Student: The target is the putative lipoprotein LppA from Mycobacterium tuberculosis: CTMDHNPDTSRRLTGEQKIQLIDSMRNKGSYEAARERLTATARIIADRVSAAIPGQTWKFDDDPNIQQSDRNGALCDKLTADIARRPIANSVMFGATFSAEDFKIAANIVREEAAKYGATTESSLFNESAKRDYDVQGNGYEFRLLQIKFATLNITGDCFLLQKVLDLPAGQLPPEPPIWPTTSTPH

The starting nanobody is: QVQLQESGGGLVQPGGSLRLSCAASGFPLRNYFMYWVRQAPEKGLEWVSVIDRFRHLIYYADSVKGRFTVSRDNAKNTLYLQMNSLKPEDAAQYYCAKRSSGKNPKSSLVRGQGTQVTVSS

Structure prediction before any mutation:
């Protein structure tokens, strides 16, 4: 899979174009710092939800596979994962599912906090008796409240350069990356 | 370019089985929550299943629970939906999907062209 280098329709980025894109992103800060900020935001949302809904609790997901996946982040559109990634906050698990009214309260809290990131486009994929979702996106950010058997909060951010790329001087091409793993576990 | 391509649909009798495939390109499938959704004639889009980046969060709509199994093969960057004990009400166009990304998405979902499942006696 090679979306970020479709050679026939989008043309591969030249080294100069890649440098220009990387350099344009330097003032945003690092992926690592952005991930820390998003995890702090996830904590704020979860605390507000628990405070607003008596009896509700939360924790960060303690499954090592989820933790590793969150640390790895998501792909950017035009840069490979060794250069830049979209940060994923530590996943939140709520202690109990929400009633319809409580889910609306939780979703409103998500909407308010997401707006601080410029995420204001709301959607819902399903709204059944016990199964609900709420998604809000914008400015490269996605906040997702999902309830099926468990209620979870997931936040994905915009594309940010890895700290190791930021540490390189402007105008340089980062070292050639290893081949994307096809069968390896996420790191 | 992010693309999803569904295949494996067809005509089957009630009680039969089909296995749908969803080939993903332009992104590593393992990093995303992936969805199967379906659309029957004159009906809206119906959620079928969700599988997270790892398999511990796998959920199904009540109408298909116990009959359908979603899985992924990260080496092939492919998502699967095994459909057993098919019923006439399962007939629909089936899509795999992920949530949109980027700064200003046109739609909340990215999905492929779909693959048709027809169940007839």

Tutor: All the structures and outcomes here are predicted rather than measured, so real binding may differ.

Student: Numbering straight along each chain, is G102L in the binder's CDR3 an upgrade over the starting design?

Tutor: No, it's predicted to be a sideways move. The start has no reliable placement on LppA, and the new leucine only grazes target G140. The start remains the working design.

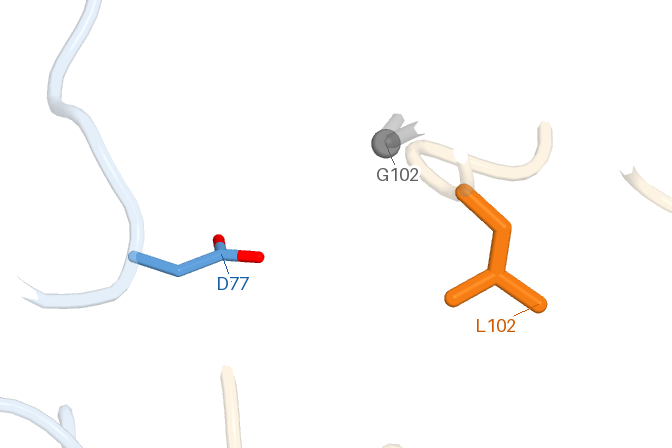
G102L is shown near target D77, with the old side chain gray, the new one orange and the target blue. Here and below, any dashes link polar atoms that lie close in one sampled model; a bond that most other predictions lack is treated as absent in the text.

Student: Does G102W with S108N, both in CDR3, reduce binding?

Tutor: Yes, it probably reduces predicted binding, so both are dropped. Each adds bulk, but neither design docks convincingly, leaving no contacts to explain the result.

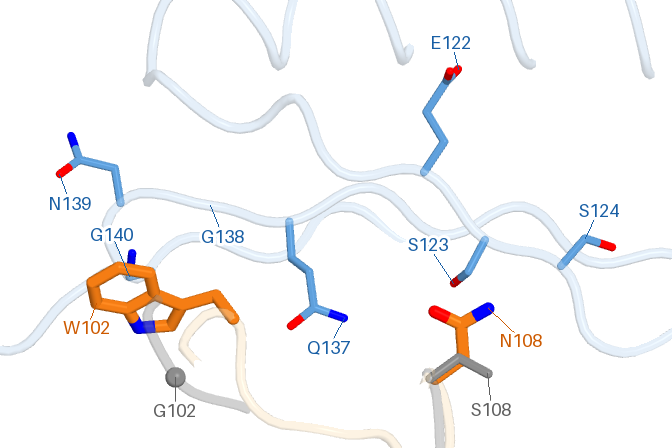
G102W and S108N appear near target S123, Q137 and G140, with the old binder laid onto the new pose.

Student: How does K103P in CDR3 alter the way the binder recognises LppA?

Tutor: Predicted recognition is essentially unchanged. Proline removes a charge and stiffens the loop, but the binder's placement is still uncertain. The lysine stays.

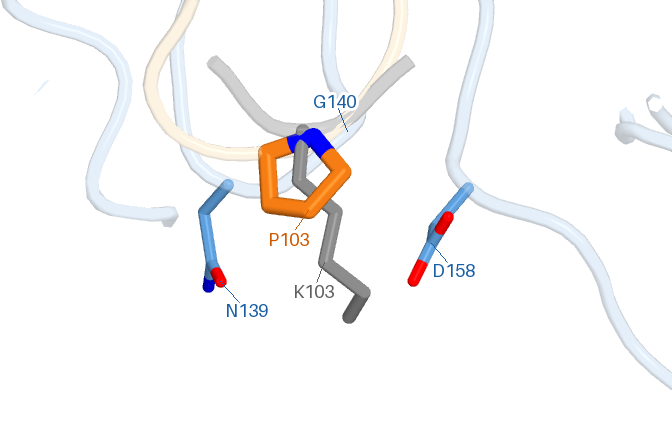
K103P is shown with target N139, G140 and D158.

Student: Is F33L in CDR1 with H56R in CDR2 an upgrade?

Tutor: No, the prediction is a sideways move, and neither is kept. Binder L33 only brushes target R144 and L146, while binder R56 hydrogen-bonds to the backbone of H187 at the target's very end.

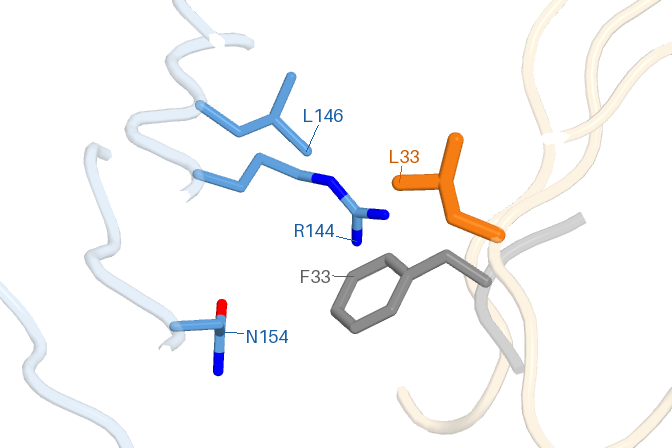
F33L is shown with target R144, L146 and N154.

Student: Does N31H in CDR1 with S100L in CDR3 reduce binding?

Tutor: Yes, predicted binding falls, and the pair is discarded. Two small polar side chains become larger ones, but without a dependable pose the cause is unclear.

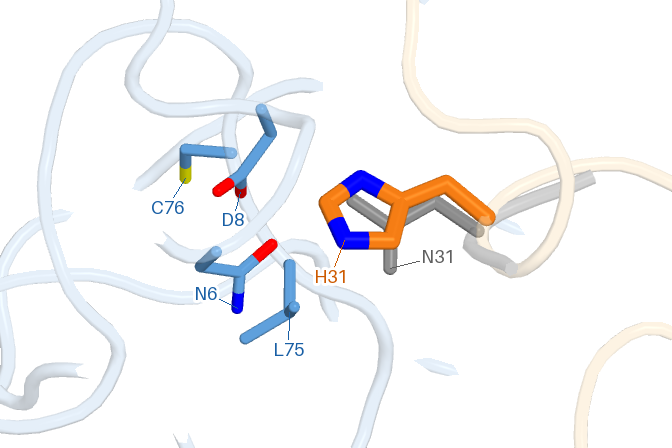
N31H appears near target N6, D8 and L75, with the old binder laid onto the new pose.

Student: How does Y32D in CDR1 alter recognition?

Tutor: Predicted recognition improves. Where the tyrosine has no reliable contacts, the aspartate forms a salt bridge with R144 on a target strand. That charge pairing plausibly helps the binder settle into place. Y32D enters the working design.

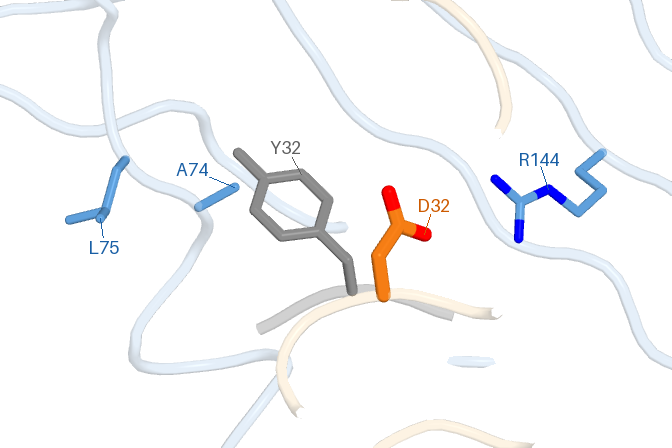
Y32D is shown with target A74, L75 and R144.

Student: Is L57R in CDR2 with R99H in CDR3 an upgrade over that?

Tutor: Yes, it's a large predicted upgrade, and both carry forward. Binder position 57 trades packing against target F150 for a salt bridge with target D61. The binder's old R99 makes salt bridges with target D133 and D135, but sits close to the target's positive R144. Histidine hydrogen-bonds to target S123 and D133 and nestles against S124, L125 and D135. Being shorter and mostly neutral, it may fit this mixed-charge patch without repulsion.

The pose also shifts: binder D32 loses its bridge to target R144, while binder P28 and R30 reach target P7 and D4. This design alone can't divide the credit.

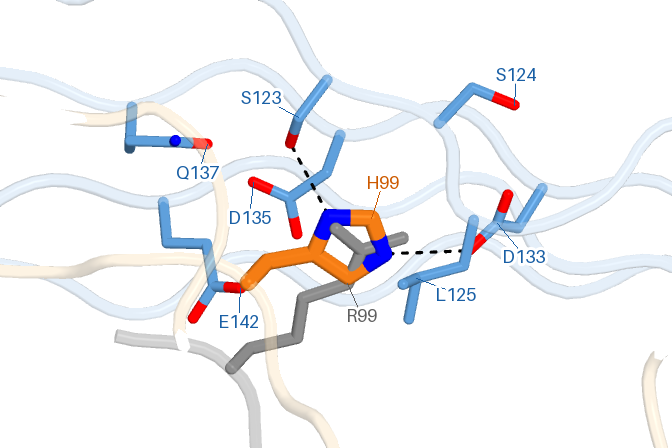
R99H is shown with target S123, L125, D133 and D135.

Student: Does F33A in CDR1 with F54Y in CDR2 reduce binding?

Tutor: No, predicted binding holds. Alanine gives up most of the ring's packing against target R144 and L146. Tyrosine keeps the contact with target S69, adds packing on that helix and hydrogen-bonds to target D70 and S91. Loss and gain may cancel, and neither mutation is kept.

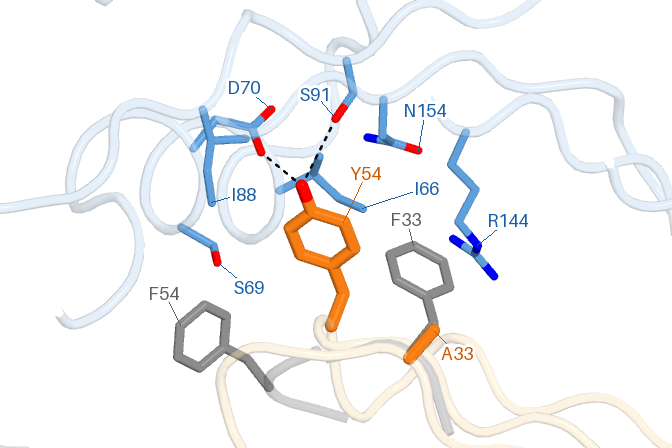
F33A and F54Y are shown with target S69, D70, S91 and R144.

Student: How does K103P alter recognition in the current working design?

Tutor: Predicted recognition worsens, so lysine stays. The backbone hydrogen bond to target N139 survives, but binder G102 and S108 lose theirs to target G140 and S123. Proline may distort a loop that now has a defined fit, which the starting design lacks.

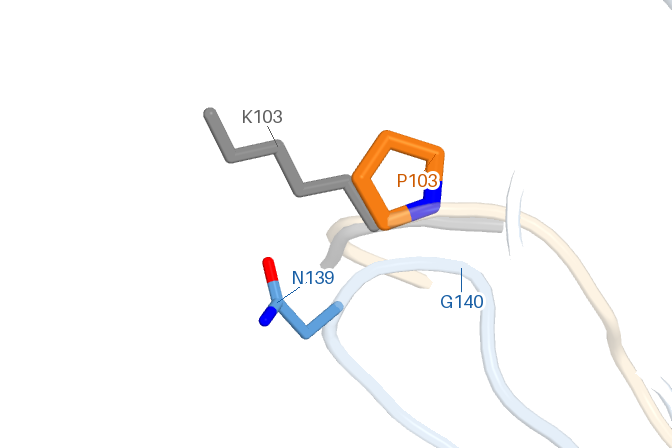
K103P is shown with target N139 and G140.

Student: Is L109A in CDR3 an upgrade?

Tutor: No, the prediction is probably a downgrade, and it isn't kept. Leucine rests against target S123 and L125, whereas alanine reaches only L125. Losing touch with S123 may be the cost.

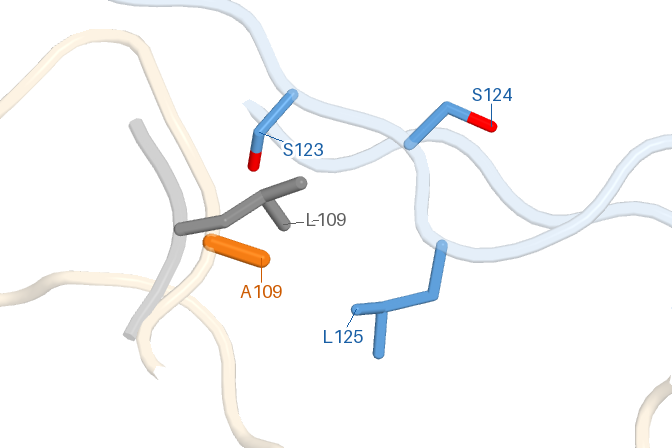
L109A is shown with target S123, S124 and L125.

Student: Does G102D reduce binding?

Tutor: Yes, it's expected to, so glycine stays. Glycine makes a backbone hydrogen bond with target G140, while aspartate finds no lasting partner. This stretch of CDR3 seems to work through its main chain, which the charged side chain may displace.

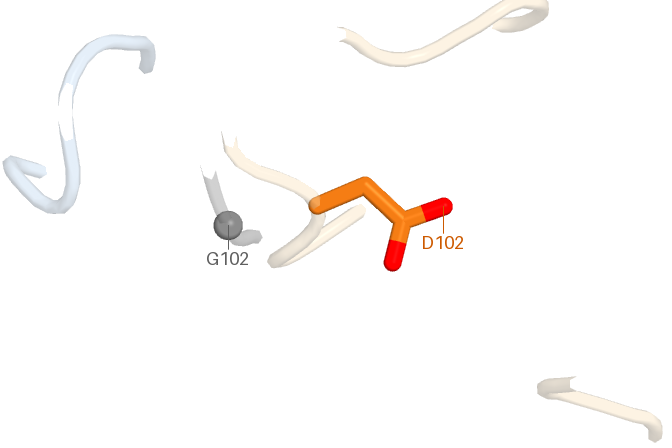
G102D is shown with no target residue close enough to draw.

Student: How do G26K in CDR1 and Y59Q in CDR2 alter recognition?

Tutor: Modelled recognition is about the same, and neither is adopted. Binder position 26 goes from skimming target D8 to a backbone hydrogen bond with target R11. At binder position 59, tyrosine lies against target I148 and K149, while glutamine keeps only I148, perhaps offsetting that gain.

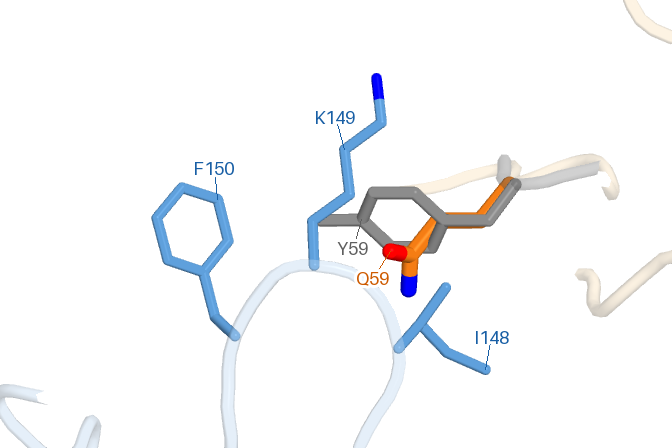
Y59Q is shown with target I148, K149 and F150.

Student: Is P28L in CDR1 with K103T an upgrade?

Tutor: No, it's a predicted downgrade, and both are dropped. Leucine adds target H5 and N6 to proline's contacts with P7 and L75. Threonine keeps the backbone bond to target N139 and adds packing there. Elsewhere, though, binder R57 and D62 lose salt bridges with target D61 and K131, which may outweigh the local gains.

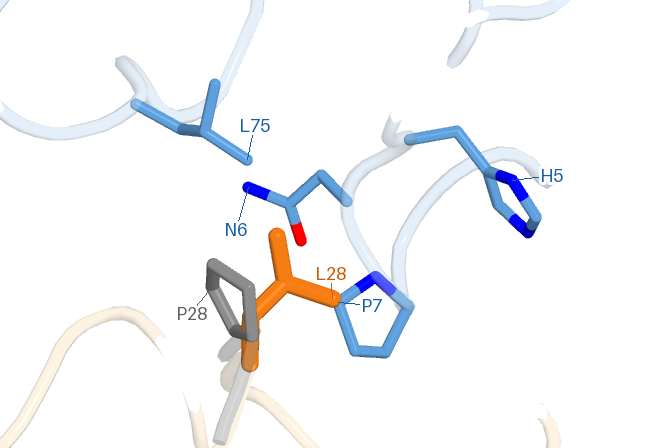
P28L is shown with target H5, N6, P7 and L75.

Student: Does the reversal H99R reduce binding?

Tutor: Yes, predicted binding drops sharply. Arginine regains salt bridges with target D133 and D135, but loses the packing against target S124 and again lies beside target R144. Since binder R57 is still present, this isolates the histidine as important, and it stays. The likely lesson is that salt bridges can't always pay for a poor fit beside a like charge.

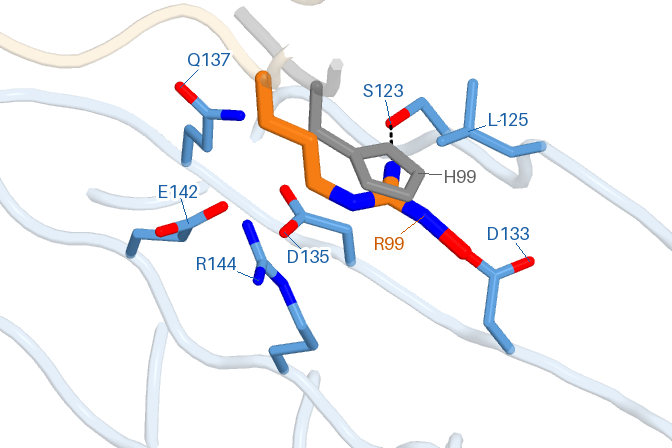
H99R is shown with target S123, D133, D135 and R144.

Student: How do Y35W in CDR1 and R53S in CDR2 alter recognition?

Tutor: Predicted recognition hardly changes, so neither is kept. Tryptophan adds target L146 to tyrosine's contacts with L125 and F126. Serine removes a positive charge near target R144, but gives up arginine's packing against target I88 and hydrogen bond to T156. The pose also moves, making the effects hard to separate.

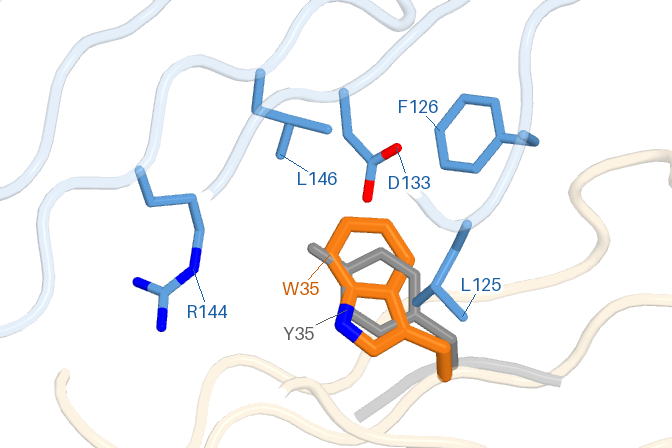
Y35W is shown with target L125, F126 and L146.

Student: Is R53Y with L109N an upgrade?

Tutor: Yes, it's a predicted upgrade, and both join the working design. Tyrosine makes no stable contact, but removes the positive charge near target R144. Asparagine keeps leucine's contact with target L125 and replaces packing against S123 with a hydrogen bond, a natural match for a serine hydroxyl. R53S removes the same charge with no net gain in its own pair, so charge relief may not be the whole story. Neither mutation is tested alone.

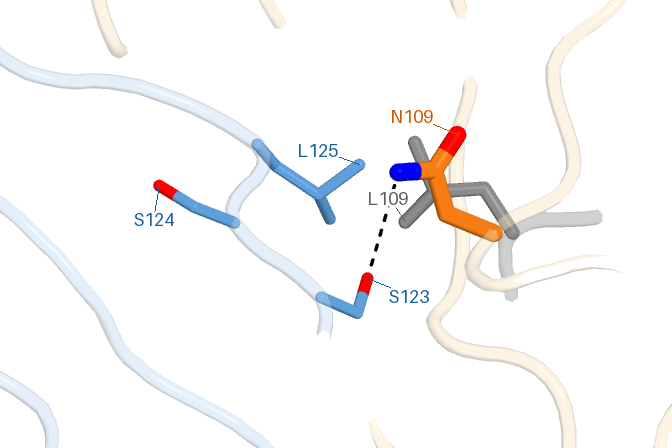
L109N is shown with target S123, S124 and L125.

Student: Does G102H reduce binding?

Tutor: Probably yes, by the prediction, so glycine stays. Histidine keeps the backbone bond with target G140, adds hydrogen bonds to target D77 and Q137, and leans on target R86. However, binder K103, S108 and N109 lose hydrogen bonds to target N139, Q137 and S123. One residue seems to gain at the loop's expense.

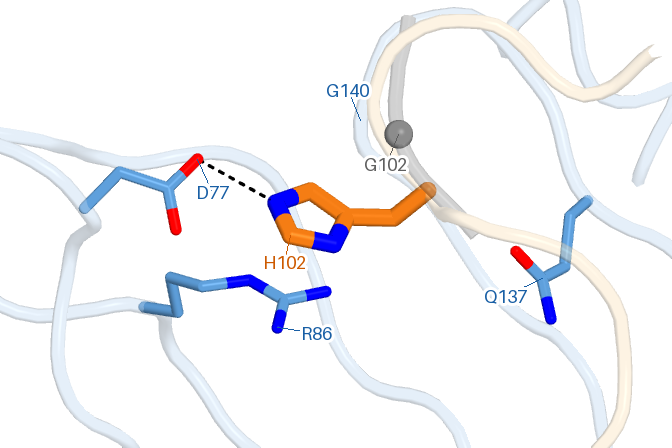
G102H is shown with target D77, R86, Q137 and G140.

Student: Which design comes out best overall?

Tutor: The one carrying Y32D, R53Y, L57R, R99H and L109N. It has a confidently modelled interface and is predicted to bind far better than the start: QVQLQESGGGLVQPGGSLRLSCAASGFPLRNDFMYWVRQAPEKGLEWVSVIDYFRHRIYYADSVKGRFTVSRDNAKNTLYLQMNSLKPEDAAQYYCAKHSSGKNPKSSNVRGQGTQVTVSS

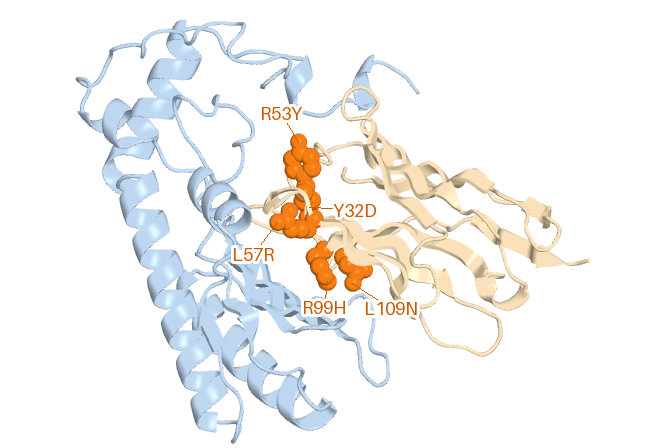
The final complex shows the target in pale blue and the binder in pale orange, with side chains that differ from the start as orange spheres.

Student: So what does this target want from a binder?

Tutor: The predictions most clearly favor histidine over arginine at binder position 99, against target S123, L125, D133 and D135. They also seem to favor a side chain at binder 109 that reaches both target S123 and L125, as asparagine does, and a CDR3 backbone free to pair with target N139 and G140. No replacement tried improves on binder G102.

Around that core, the best model places the binder's aromatic Y35, W47 and Y59 across the target's hydrophobic L125, F126, I148 and F150. Binder R55 and R57 pair with target D70 and D63, though their individual worth is untested. Binder D32 helps early but ends up near the target's similarly charged E142, so its lasting value is uncertain.

The predictions argue against positive charge beside target R144, especially from binder position 99. Once CDR3 is seated, they also disfavor aspartate at binder 102, proline at 103 and probably alanine at 109. Extra contacts at one residue appear to be a poor trade when they cost the hydrogen bonds and salt bridges that hold the other parts of the binder in place.